# Designing a minibinder against a Brevundimonas protein

The target is the surface-adhesin protein E-like domain-containing protein from Brevundimonas.

Target sequence: MLAILLAAALQTTAPQPDDHDLVLSSVGRFAVFADRTSLERDGEMVTIRALQVVEPGFEAGGRAYAGGWSNWRFDCAARTGDRLDFASLAEDGTEGPATPDSTPPAPVSPGGDMGDLFDIACAGARSEAETVTSVTAAVSRGRALLAELDGPGPTD

Starting binder: QRRYRRYREEARLIRRMFRKFAELAEELLEGVKDEEEKEELIIIVLKILFYFFFSDDDDFRRRR

Predicted complex (target, then binder):
């Protein structure tokens, strides 16, 4: 996907859907961004990609990763969530192949990472929600937020 | 401030566990000689870890 976007920019051909609209969803275990440009609606069913940004220095299999993409389907009436697939995001910006996930739909509790994402997908982001327009910006901003959470804080 | 400090500490613990599980999985996969199979197994590990650590009900954190 990202390589195709770079090639398209150089060729000035028909544009890919490459303008991201990444909304900060939560910060804690990950910095989570919801990609509203990926949002699709079919009645009460909504699908949306979420980028989970990890701290710097995360490696697996000899490769460094900036995070991972999870493609979620939410039933906004039943309040259930189902991860459809996962694609890794390498540190160099390479997106790995999307790998299907057969985990069945599960209820979405209020609060937590999944609940925050559900709210954006089904009800829309708050008007003051932070947004970025590129994956690179999301990784950089997400890591700054994670580092801030790890910092000494206001009390010590 | 104590609630923020506790939340911060819990999130840091979970991020450390995420990294440790990835390290353990990589150590287990060191014996896999076929590079394609190893790459496929790493993808499966990442898929599992990113799902497992994506919280549904955050016992350590509640958004109100």
């Amino acid at each position: 996907m990202l390589a195709i976007l770079l090639a398209a920019a150089l060729q000035t051909t028909a544009p890919q859907p490459d303008d991201h609209d990444l909304v900060l969803s939560s910060v804690g275990r990950f910095a989570v961004f919801a990609d509203r440009t990926s949002l699709e609606r079919d009645g009460e069913m909504v699908t949306i990609r979420a980028l989970q940004v990890v701290e710097p220095g995360f490696e697996a299999g000899g490769r460094a990763y900036a995070g991972g993409w999870s493609n979620w389907r939410f039933d906004c009436a039943a309040r259930t969530g189902d991860r459809l697939d996962f694609a890794s995001l390498a540190e160099d910006g390479t997106e790995g192949p999307a790998t299907p996930d057969s985990t069945p739909p599960a209820p979405v509790s209020p609060g937590g990472d999944m609940g925050d994402l559900f709210d954006i997908a089904c009800a829309g982001a708050r008007s003051e929600a932070e947004t970025v327009t590129s994956v690179t910006a999301a990784v950089s901003r997400g890591r700054a937020l994670l580092a801030e959470l790890d910092g000494p804080g206001p009390t010590d | 401030q104590r609630r923020y400090r506790r939340y911060r500490e819990e999130a840091r613990l979970i991020r450390r566990m995420f990294r440790k599980f990835a390290e353990l999985a990589e150590e287990l996969l060191e014996g896999v000689k076929d590079e394609e199979e190893k790459e496929e197994l790493i993808i499966i590990v990442l898929k599992i870890l990113f799902y497992f650590f994506f919280s549904d009900d955050d016992d350590f954190r509640r958004r109100r």

Every structure and binding outcome described here is computed, not measured.

## E26Q and D56E

This mutant looks, in prediction, neither better nor worse than the starting binder, which remains the parent sequence. In the binder's first helix, Gln26 keeps a hydrogen bond to the backbone of target Gly61 but loses that to Gly62. In its tail, Glu56 still touches target Met114 but releases Ser109. Both lost bonds seem dispensable here.

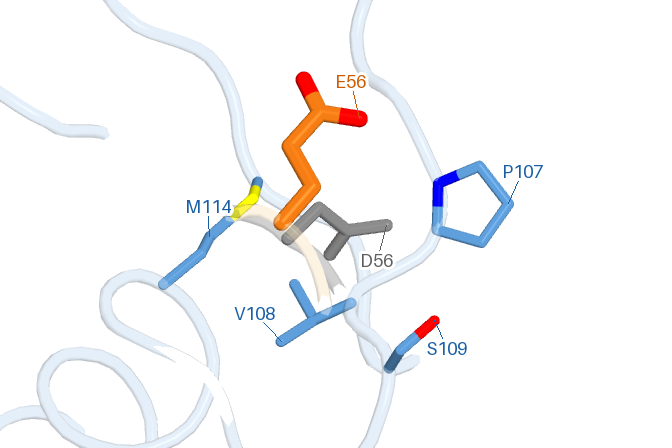
D56E beside target Ser109 and Met114, with the old side chain gray, the new one orange and target residues blue. Throughout, dashed lines are the polar contacts of just the one model drawn; the text follows the consensus of the predictions, so the two can differ.

## L46W, D56H, D58Q and R63Y

These changes badly hurt predicted binding and are dropped. In the binder's second helix, Trp46 meets target Phe58, Tyr65 and Phe86 as leucine did, though its bulk may fit poorly. In the tail, His56 loses the bond to target Ser109, Gln58 stays peripheral, and Tyr63 gives up salt bridges to target Asp116 and Asp119.

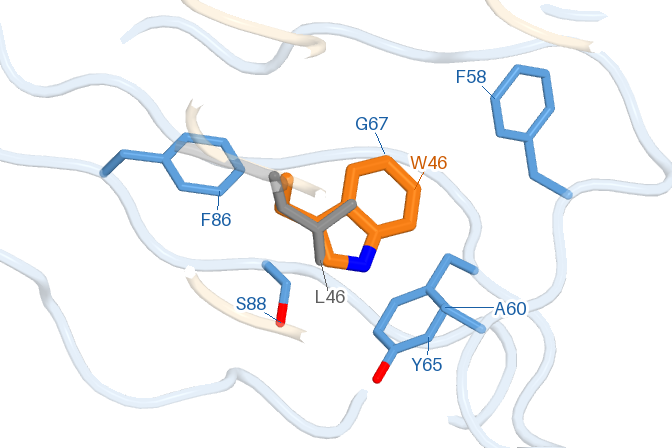
L46W among target Phe58, Tyr65 and Phe86.

## L46I and F53N

Carrying this pair, the binder is expected to attach far less firmly, so the parent sequence stands. Its Ile46 exchanges target Phe58 for Ala60. Its Asn53 still touches target Phe30 but loses a backbone hydrogen bond to Arg29. Branching at position 46 and the missing ring at 53 may both weaken packing against aromatic side chains.

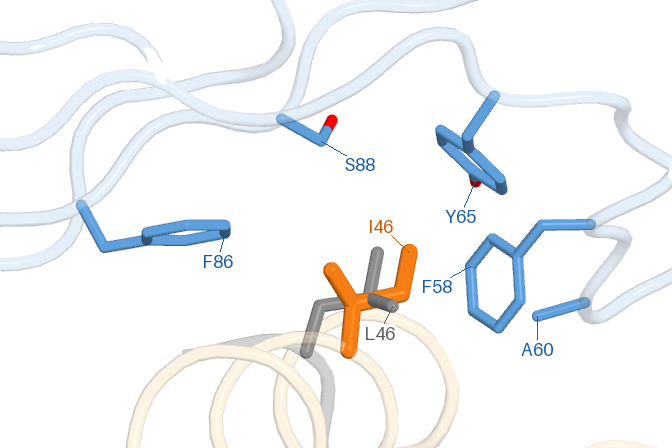
L46I with target Phe58, Ala60, Tyr65 and Phe86.

## I14R and I42R

The binder bearing two new arginines is predicted to stick about as well as the parent sequence, and neither is kept. Its Arg14 lies against target Arg29, as isoleucine did, but adds a like charge. Its Arg42 gains hydrogen bonds to the backbone of target Ala60 and Gly61 while approaching Arg63. Repulsion may cancel the new bonds.

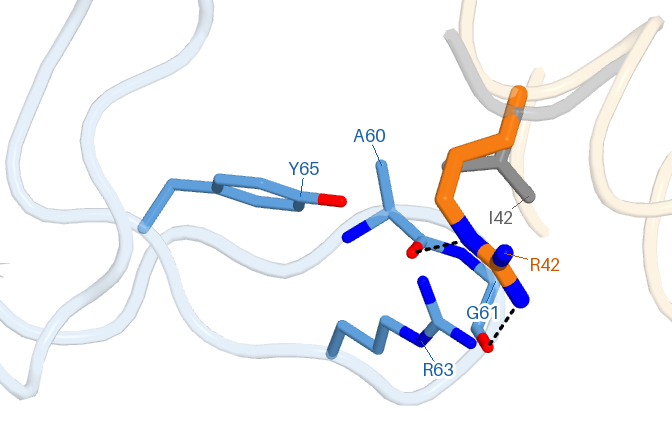
I42R near target Ala60, Gly61, Arg63 and Tyr65.

## R12L, E26N, F54V and R61Q

This mutant's modelled interaction is weaker than that of the parent sequence, and it is set aside. Binder Leu12 and Gln61 forfeit salt bridges to target Asp150 and Asp113, while binder Asn26 still bonds to the target backbone. Valine at position 54 loses phenylalanine's contacts, including target Val32, Trp72 and Met114. Any of these losses could contribute.

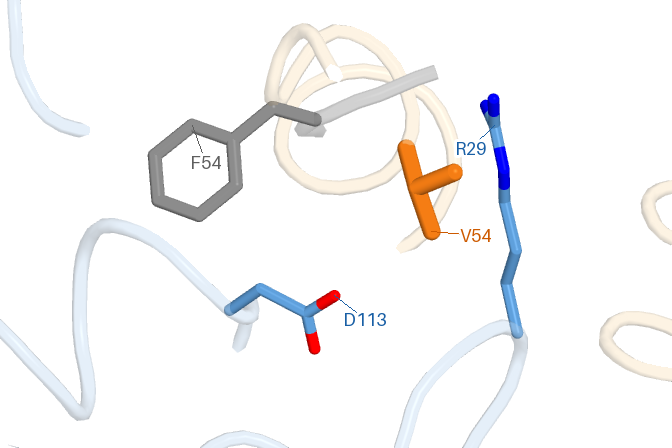
F54V near target Arg29 and Asp113, with the old binder laid onto the new pose.

## R2G, I42T, I43E and K47S

Once these changes are in, predicted affinity is higher, and the mutant becomes the parent sequence. Binder Ile43 only grazed the target, whereas Glu43 hydrogen-bonds to both the backbone and side chain of target Ser88 and rests on Pro97. Binder Ser47 adds a hydrogen bond to target Arg83 and removes a positive charge near it. Binder Thr42 adds contact with target Tyr65, and position 2 stays outside the interface. The new polar pairings plausibly explain the gain, though none is tested alone.

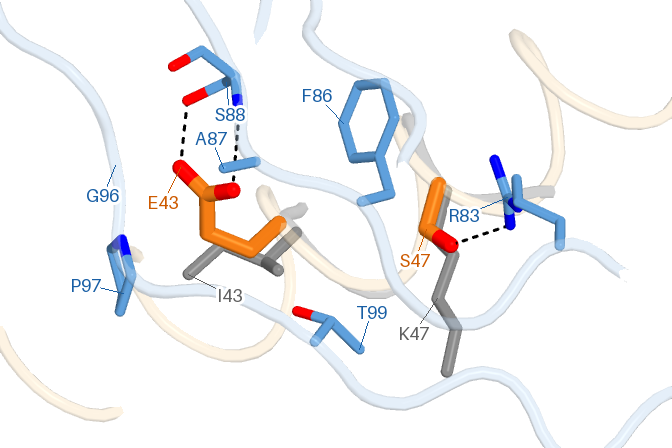
K47S and I43E with target Arg83, Phe86, Ser88 and Pro97.

## Y7W, S47Y, F54I and R61H

In prediction, this mutant looks like a worse binder than the parent sequence, which is retained. Binder Trp7 loses a hydrogen bond to the backbone of target Val27, and binder Tyr47 trades bonds to target Arg83 for one to Asp101. Position 54 touches less of the target, and binder His61 loses salt bridges to target Asp113 and Asp116.

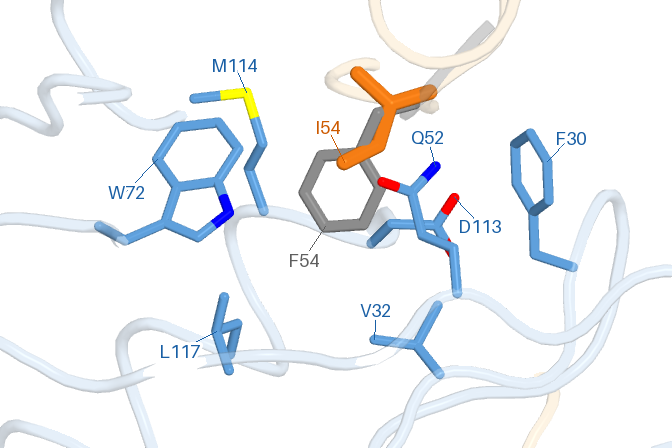
F54I with target Val32, Gln52, Trp72, Asp113 and Met114.

## R19E, L29H, E43T and Y51H

This set hurts computed binding and is discarded. Charge reversal at binder position 19 removes a salt bridge to target Glu55, and binder Thr43, probably too short, no longer bonds to target Ser88. Binder His51 loses target Trp72. Closer contact between binder His29 and target Gly61 apparently cannot compensate.

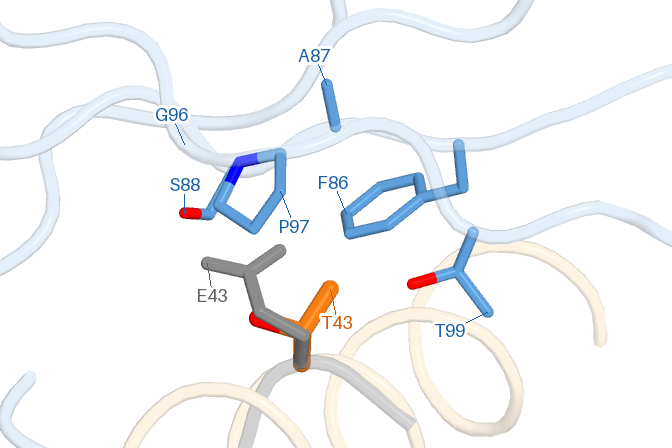
E43T near target Phe86, Ser88 and Pro97.

## R12S and F50G

With these changes, the binder is predicted to hold far less firmly, and neither is kept. Its Phe50 had nestled among target Phe30, Gln52, Val54, Gly67, Gly68 and Phe86, but glycine retains only the backbone bond to Gln52. The emptied pocket is the likely main cost, although binder Ser12 also reduces a salt bridge with target Asp150 to a hydrogen bond.

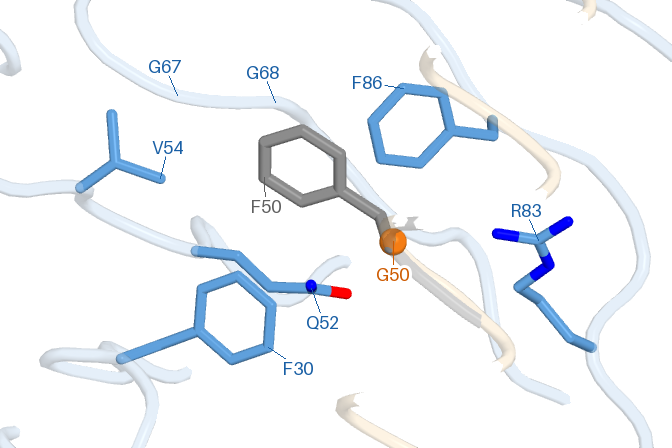
F50G among target Phe30, Gln52, Val54 and Phe86.

## E26N and Y51D

The modelled mutant sticks about as well as the parent sequence, which stays in place. Binder Asn26 keeps the bond to target Gly61. Binder Asp51 gives up target Trp72 and Thr103 but forms a salt bridge with Arg83, close to the like-charged Asp101. Charge pairing may offset the lost ring.

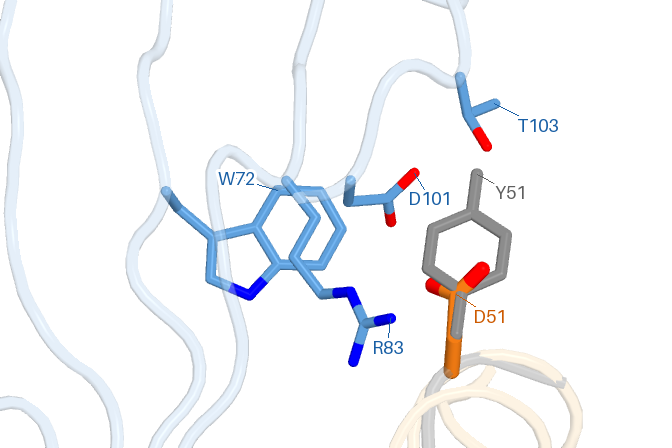
Y51D with target Trp72, Arg83, Asp101 and Thr103.

## I14K and A22S

With this pair in the sequence, computed affinity is lower, and both are dropped. Binder Lys14 puts positive charge beside target Arg29, and binder Ser22 sets a hydroxyl against target Phe58. Since arginine at 14 was tolerated in another combination, the polar serine may be the greater burden. Binder Arg12 also loses its salt bridge to target Asp150.

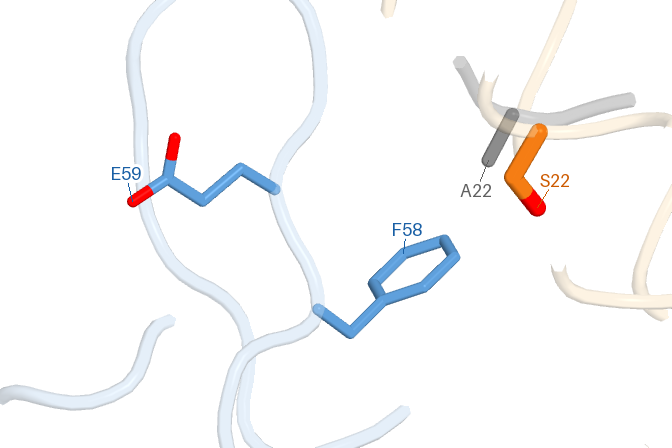
A22S beside target Phe58 and Glu59.

## L29I and F54Q

Carrying these changes, the binder forms a stronger predicted interaction and becomes the parent sequence. Its Ile29, like leucine, only brushes target Gly61. Its Gln54 keeps target Trp72, sheds phenylalanine's other contacts and bonds through its backbone to target Arg29, which also gains a salt bridge from binder Glu10. Better pairing around that arginine may help, but with so much packing lost, the contacts do not fully explain the gain.

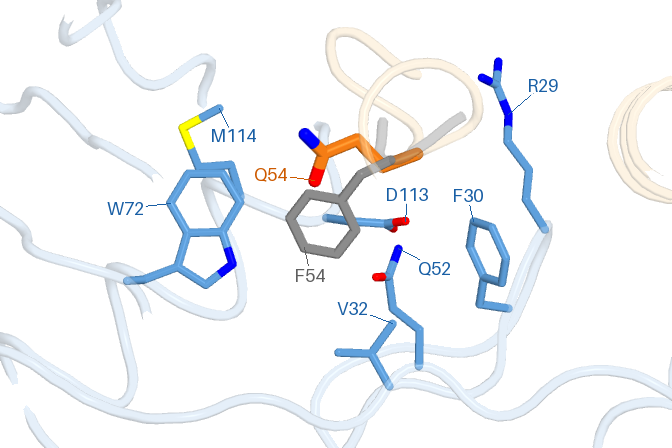
F54Q with target Arg29, Trp72, Asp113 and Met114.

## L46A and F50M

This mutant looks like a far worse binder in prediction, and the parent sequence stands. Binder Ala46 no longer reaches target Phe86, and binder Met50 loses target Phe30 and Gly68 while spreading toward Phe58 and Tyr65. The binder shifts, losing bonds to target Arg83 and the Ser88 backbone. Shape seems to matter here as well as hydrophobicity.

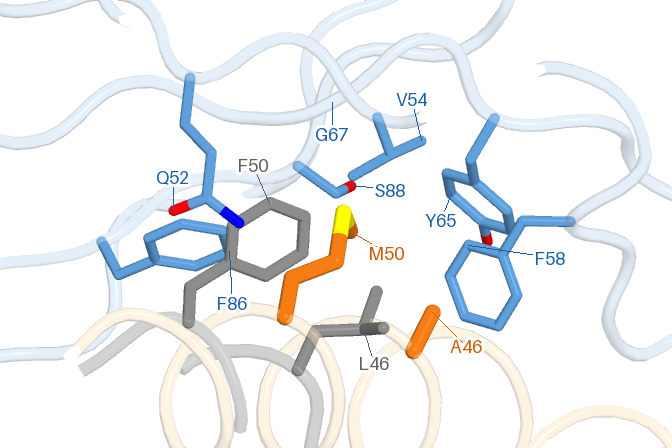
F50M and L46A among target Val54, Phe58, Tyr65 and Phe86.

## R3A and D56L

These changes weaken predicted binding and are not kept. Binder position 3 has no lasting target contact in either form. Binder Leu56 loses the backbone bond to target Ser109, and binder Glu10 parts from target Arg29. Because glutamate at 56 was tolerated without the Ser109 bond, the lost charge may matter more.

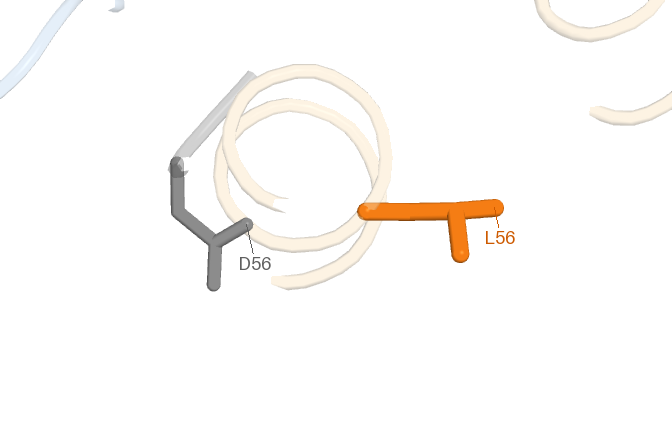
D56L with the old binder laid onto the new pose and no target residue near enough to draw.

## F50Y, Y51F, F53I and R63H

This mutant is expected to attach far less firmly and is discarded. Binder Tyr50 keeps its pocket contacts and adds a hydrogen bond to the backbone of target Gly67, yet the pose moves. Binder Phe51 leaves target Trp72, Arg83 and Thr103 for Arg29, while binder Ile53 leaves target Phe30 for Asp113. Position 63 stays unengaged. The new bond apparently cannot repay this rearrangement.

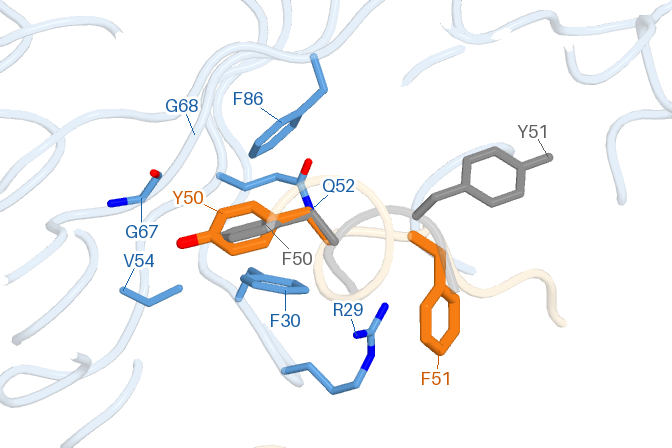
F50Y and Y51F with target Arg29, Phe30, Gly67 and Phe86.

## R8K and E26N

The binder bearing this pair is predicted to stick about as well as the parent sequence, which is retained. Its Lys8 still touches target Leu149 but loses arginine's bonds to the backbone there and at Gly151. Its Asn26 again preserves the bond to target Gly61. Both positions seem tolerant of these polar replacements.

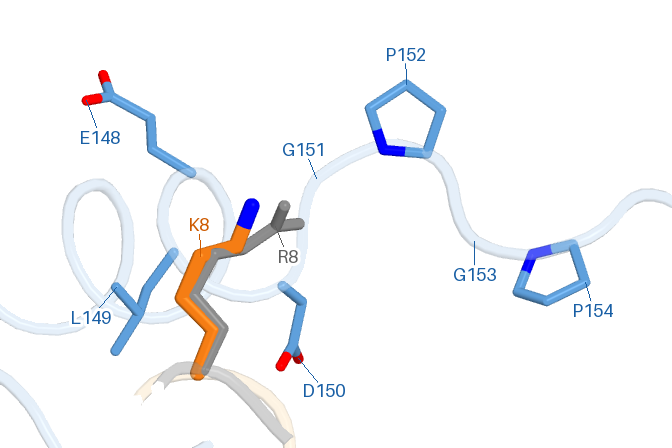
R8K near target Leu149, Asp150 and Gly151.

## The resulting design

The best design carries R2G, L29I, I42T, I43E, K47S and F54Q, and is predicted to bind far better than the starting binder, with a confidently modelled interface.

Final sequence: QGRYRRYREEARLIRRMFRKFAELAEELIEGVKDEEEKEELTEIVLSILFYFFQSDDDDFRRRR

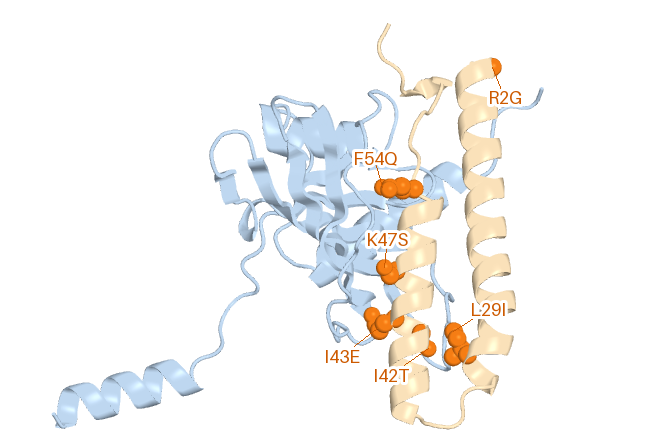
The final complex, with the target pale blue, the binder pale orange and side chains that differ from the start as orange spheres.

## What this target wants

The predictions favor a closely fitted hydrophobic core: binder Leu46 against target Phe58, Tyr65 and Phe86, binder Phe50 in the adjoining pocket, and binder Phe18, Ala22 and Phe53 covering target Phe30 and Phe58. Every mutant altering position 46 or 50 fares far worse, although each also carries other changes.

Around that core, they favor complementary polar groups. Binder Glu43 and Ser47 bond to target Ser88 and Arg83, while binder Glu10 and the backbone of Gln54 engage target Arg29. Binder arginines 12, 15, 19 and 61 meet the target's acidic Glu55, Asp113, Asp116 and Asp150. An acidic residue seems to suit binder position 56, and position 26 accepts several polar side chains.

The predictions argue against reshaping the core, removing those salt bridges, or placing valine or isoleucine at binder position 54.